Student: Which surface does this minibinder cover on its target, the DUF5615 domain-containing protein from Ekhidna?

The target sequence is: MTKCFLKVKFIIDENISPQVAVIFRSHGLHAYHINEMKSNKKQRVKDDQLRSLTIHKGYIIVTKDDDFVKSFVSRKIPEKLIFVYGLEQKESLLTRMEEVIPDLTPLLEKHDFIEINAHEVRFPFAD

The starting binder is: GVKELIKILDKLESVYGKDEREAAYALENALKRVKKLFPNASEELKEALESLTEAFANDASKKTFKKKIERLKKAIKEDSKRQ

In silico complex, binder last:
Amino acid sequence: MTKCFLKVKFIIDENISPQVAVIFRSHGLHAYHINEMKSNKKQRVKDDQLRSLTIHKGYIIVTKDDDFVKSFVSRKIPEKLIFVYGLEQKESLLTRMEEVIPDLTPLLEKHDFIEINAHEVRFPFAD
Amino acid sequence: GVKELIKILDKLESVYGKDEREAAYALENALKRVKKLFPNASEELKEALESLTEAFANDASKKTFKKKIERLKKAIKEDSKRQ
Repeated sequence: MTKCFLKVKFIIDENISPQVAVIFRSHGLHAYHINEMKSNKKQRVKDDQLRSLTIHKGYIIVTKDDDFVKSFVSRKIPEKLIFVYGLEQKESLLTRMEEVIPDLTPLLEKHDFIEINAHEVRFPFAD
Repeated sequence: GVKELIKILDKLESVYGKDEREAAYALENALKRVKKLFPNASEELKEALESLTEAFANDASKKTFKKKIERLKKAIKEDSKRQ
């Protein structure tokens, strides 16, 4: 356990509530919303910069954007991806994320791609 | 094995241009299965895989994408004979 540590850092994409990062941190995870990484709140972080961070820093992207799924498959960038869909209401999103958090670290040790919706956690690429 | 891989490629062709996420799923599952079935893949199989993946990344036409799938199917069949 202690020898096989994960320096897991989550980046919450701009299309997901910043409160998700707060909830992750309250459960002991290293997580940032992309807006928290800006030196200026009006500054935009381009998808290319976000993808670069995942290559060099081992960050895991949490997003609702299908373009990351395409990039994951075709470019292997990001290396690990959490895709969220079907959670349009903020309260349901926050509740669902809190439910899933205890399972995330062991799941991410086994899976590079995880889908989360209101009812299940899915592994479309599992054997 | 190979029969299921061919079914995955047929699914990929059928959803390409219609459902981006389902196409991505099918492509990734095909890539993983090729690596599992052909750990010593021929250069033609490797090139066919790369060509298909690049076509997907670059939003190639359905006609072009179909040709890339046909090339990959042929390479798979040739490599399967060499087992």

Tutor: Binder helices 2 and 3 cover a target helix bearing both nonpolar and charged side chains, plus aromatic residues on nearby strands and a loop. Every structure and binding effect here is computed, not measured.

Student: Tell me if L27I compromises binding in the opening round.

Tutor: Yes, predicted binding is severely compromised. L27, on binder helix 2, rests against target V73, and the variant has no reliable placement. Isoleucine is equally nonpolar but branches at the beta carbon, beside the backbone, so shape probably matters here.

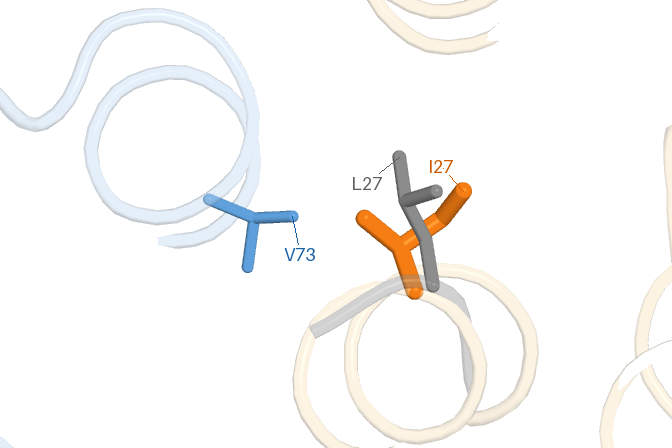
L27I is overlaid on the earlier pose, with the old side chain gray, the new one orange and target V73 blue. In every panel, a dashed line is a polar contact in that particular model; the text goes by what most predictions agree on, which may be fewer bonds.

Student: Does the A57S variant bind more tightly than the running best?

Tutor: No, less tightly in the prediction. A57, on binder helix 3, grazes target K70, S74 and R75. Serine's contacts are uncertain, but its lower preference for helices may be the cost.

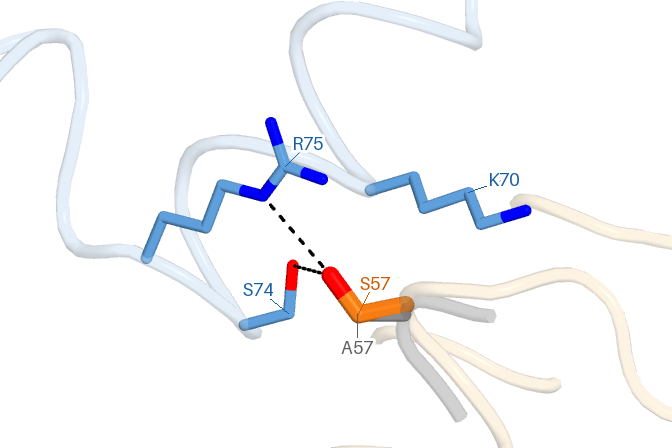
A57S is shown with target K70, S74 and R75.

Student: If D59F were made, would binding suffer?

Tutor: Yes, it is expected to suffer. The binder's loop residue D59 forms a salt bridge with target K70. Phenylalanine cannot pair with that charge, which may explain the loss.

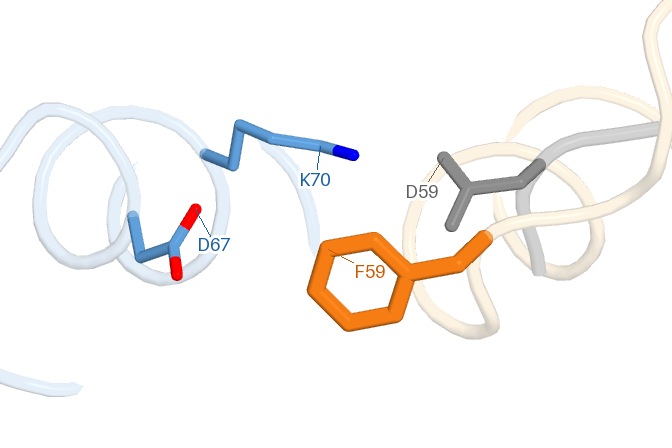
D59F is shown with target D67 and K70.

Student: Does E28I enhance binding?

Tutor: No, it sharply reduces predicted binding. E28, on binder helix 2, lies against target V73 and F125 and pairs with K76. The variant finds no dependable fit; the missing charge and the beta branch are both possible causes.

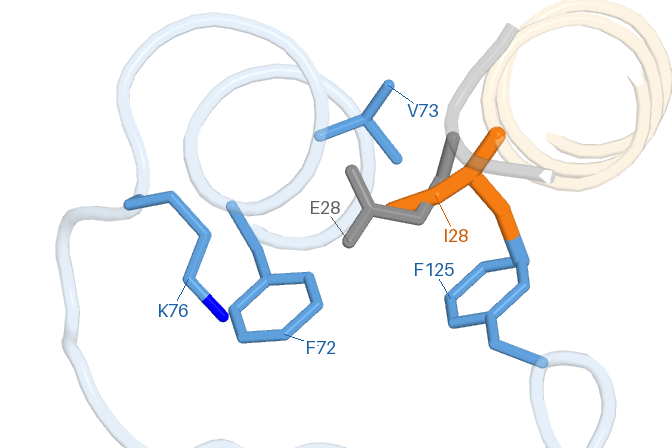
E28I is shown with target F72, V73, K76 and F125.

Student: Does A24W+K32L improve binding, or is it a liability?

Tutor: It's a serious predicted liability. On binder helix 2, A24 sits against target V73, and K32 hydrogen-bonds to the backbone of target F125. Tryptophan may be too bulky for alanine's space, though this round cannot separate the substitutions.

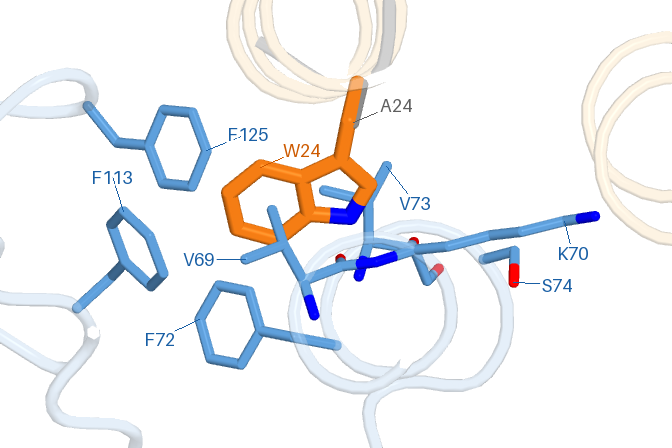
A24W is overlaid on the earlier pose among target residues including V69, V73 and F125.

Student: Tell me if E20Q+E54N compromises binding.

Tutor: No, modelled binding is essentially intact. Binder E20 and E54 lose their salt bridges to target K70 and R75 respectively, and binder N58 loses its hydrogen bond to R75. These links seem to add little net benefit, perhaps because water competes for them.

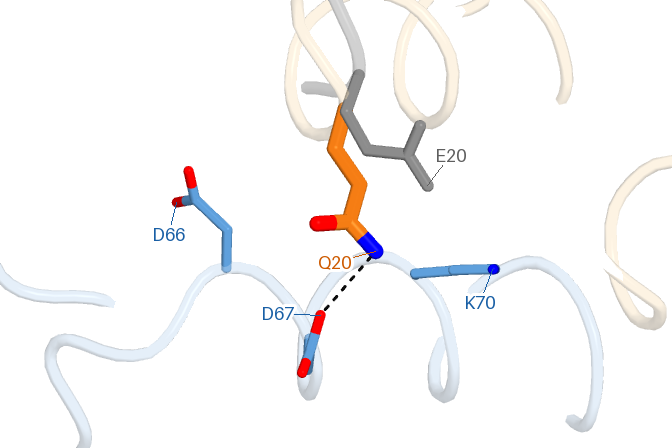
E20Q is shown with target D66, D67 and K70.

Student: Does the E28V+A57K variant bind more tightly than the running best?

Tutor: No, it is computed to bind less tightly. Valine cannot keep the salt bridge to target K76, while lysine brings positive charge near target K70 and R75. Either could hurt, and the new contacts are uncertain.

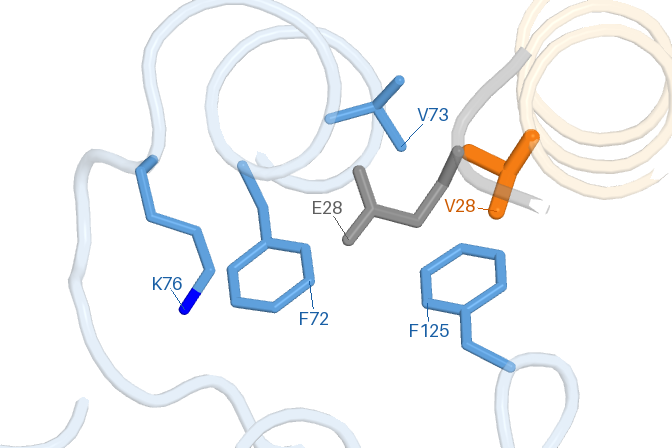
E28V is shown with target F72, V73, K76 and F125.

Student: If K36Y were made, would binding suffer?

Tutor: No, it is predicted to hold steady. Neither side chain makes lasting target contact from this spot on binder helix 2.

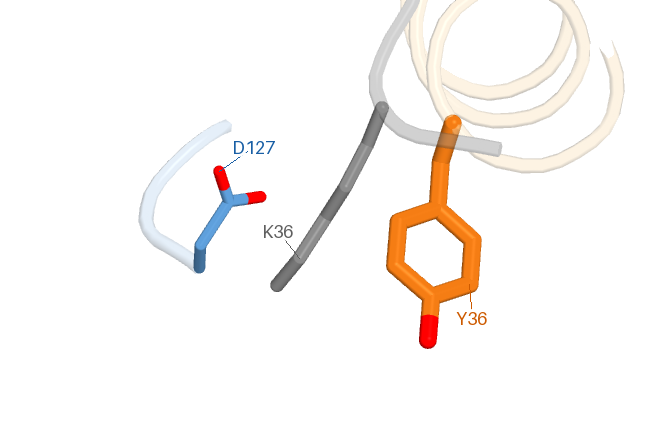
K36Y is shown with target D127.

Student: Does A57P enhance binding?

Tutor: No, it reduces modelled binding. Proline lacks the backbone hydrogen a helix needs, so it may distort binder helix 3 near target S74 and R75. Like serine, it suits a helix less than alanine does.

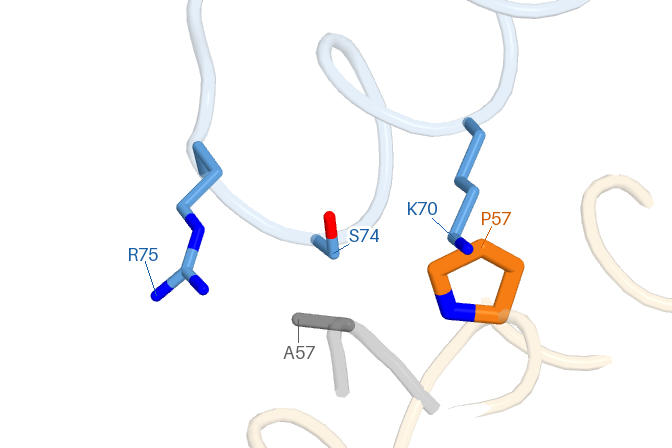
A57P is overlaid on the earlier pose with target K70, S74 and R75.

Student: Does T53L improve binding, or is it a liability?

Tutor: Neither; the prediction is about neutral. T53, on binder helix 3, leans on target S74, while leucine only brushes V73 and S74. Its extra nonpolar surface apparently finds little to cover.

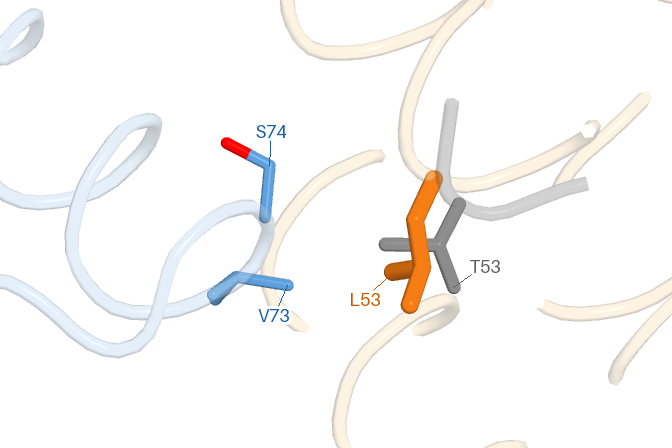
T53L is shown with target V73 and S74.

Student: Tell me if K32V compromises binding.

Tutor: Yes, heavily, according to the prediction. Valine's side chain cannot make lysine's hydrogen bond to target F125, and it may be too short to offer packing in exchange.

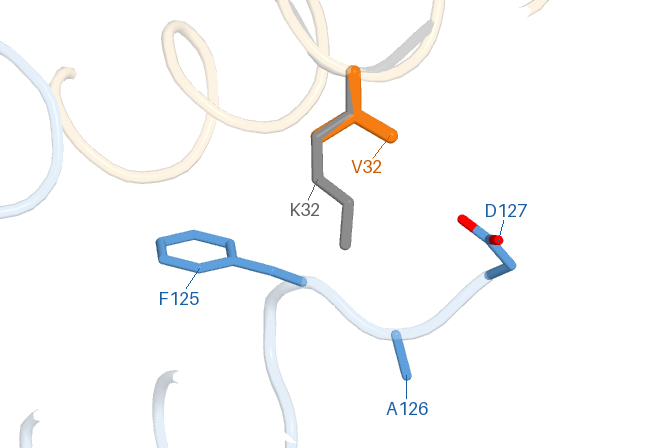
K32V is overlaid on the earlier pose with target F125, A126 and D127.

Student: Does the Y25R variant bind more tightly than the running best?

Tutor: No, weaker binding is predicted. Y25, on binder helix 2, nestles against target F113, P124 and F125 and hydrogen-bonds to E115. Arginine could in principle pair with E115, but no convincing arrangement emerges, suggesting the ring matters.

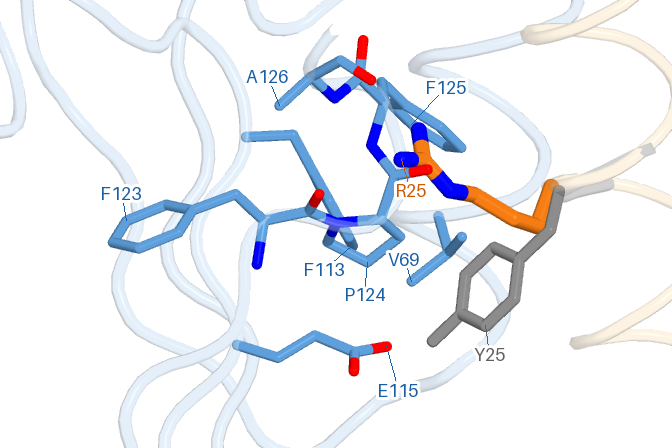
Y25R is overlaid on the earlier pose among target residues including F113, E115, P124 and F125.

Student: If L31Q were made, would binding suffer?

Tutor: Yes, computed binding would suffer. L31, on binder helix 2, only skims target V73, so its contacts don't explain the drop. The starting design remains the running best.

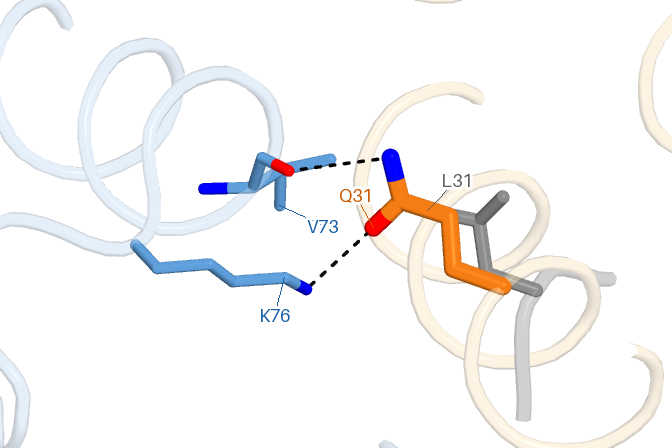
L31Q is shown with target V73 and K76.

Student: Does E28M+K32L enhance binding?

Tutor: Yes, it enhances predicted binding and becomes the running best. Binder M28 keeps the packing against target V73 and F125 without the K76 salt bridge, and binder L32 trades a backbone hydrogen bond for packing against F125. Nonpolar contact seems to suit this patch, though neither substitution can take the credit alone.

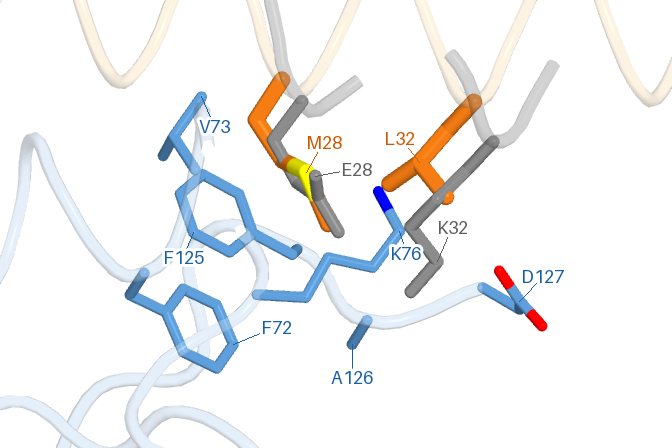
E28M+K32L is shown with target residues including V73, K76 and F125.

Student: Does M28V improve on that, or is it a liability?

Tutor: It's a major liability in the prediction. Methionine reaches target V73 and F125, whereas the valine variant cannot be placed with confidence. Every variant with a beta-branched residue here fares worse, suggesting a need for a long, flexible chain.

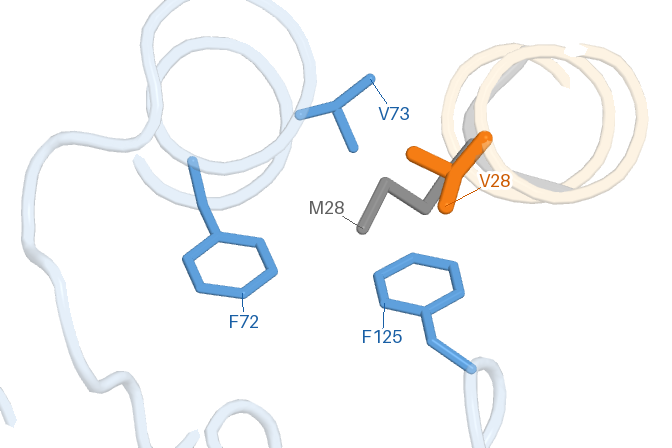
M28V is shown with target F72, V73 and F125.

Student: Tell me if F56Y compromises binding.

Tutor: No, expected binding is about the same. On binder helix 3, tyrosine keeps the contact with target K70 and adds S74, but binder E20 loses its salt bridge to K70 and binder A24 its contact with target V73. These changes may cancel, and F56 stays.

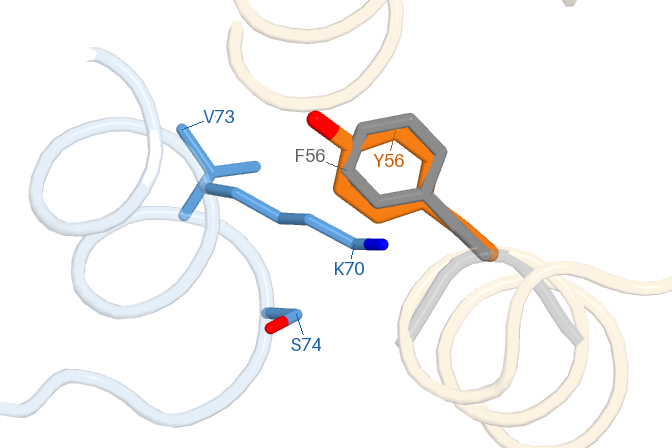
F56Y is shown with target K70, V73 and S74.

Student: Does the E20L variant bind more tightly than the running best?

Tutor: Yes, more tightly as modelled, and it is carried forward. E20, on binder helix 2, pairs with target K70 but sits near the negative target D67. Leucine removes that repulsion and lies against target D66 and K70. Since glutamine also removes the charge without a gain, albeit alongside E54N, the packing probably matters.

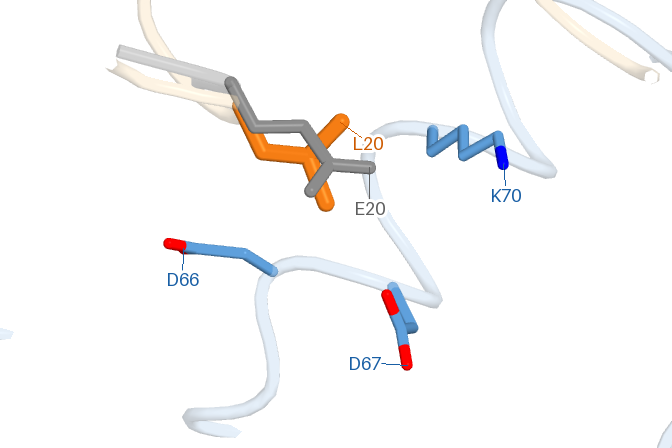
E20L is shown with target D66, D67 and K70.

Student: If N29F were made, would binding suffer?

Tutor: No, predicted binding would actually improve, so it is kept. N29, on binder helix 2, scarcely reaches target P124 and F125; phenylalanine settles against both, plausibly burying their nonpolar rings. Meanwhile, binder R21 gains contact with target D66, and binder A24 loses contact with target V73.

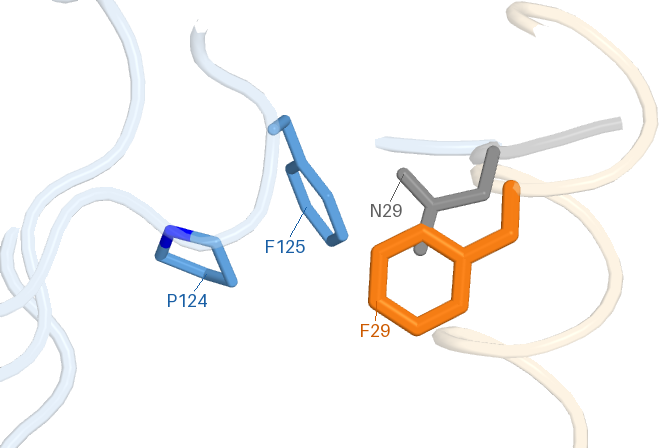
N29F is shown with target P124 and F125.

Student: Which design is best overall?

Tutor: The one carrying E20L+E28M+N29F+K32L. It is predicted to bind far better than the start, with a confidently modelled interface.

Its sequence is: GVKELIKILDKLESVYGKDLREAAYALMFALLRVKKLFPNASEELKEALESLTEAFANDASKKTFKKKIERLKKAIKEDSKRQ

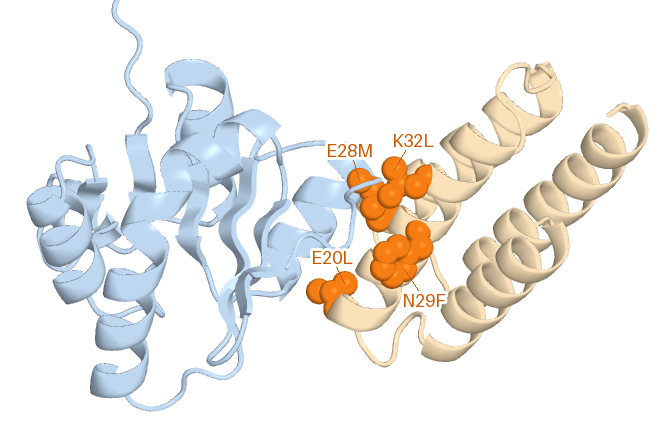
The final complex has the target in pale blue and the binder in pale orange, with the side chains of E20L+E28M+N29F+K32L as orange spheres.

Student: So what does this target want from a binder?

Tutor: The predictions favor a largely nonpolar face on binder helix 2. Aromatic Y25 and F29, flexible M28 and nonpolar L32 gather around target F125, with Y25 also hydrogen-bonding to target E115. Binder L27 and M28 cover target V73, and small A24 fits against target V69. Binder L20 lies along target D66, D67 and K70, while positive R21 pairs with D66 and touches target F83.

From helix 3 onward, they favor keeping the binder's small A57 beside target R75, and its aromatic F56 and acidic D59 at target K70. Binder positions 36, 53 and 54 appear more tolerant.

They disfavor beta-branched residues at binder positions 27, 28 and 32, arginine at 25, glutamine at 31, serine or proline at 57, phenylalanine at 59 and possibly bulk at 24. Added nonpolar surface seems to help only where its shape and reach match the target.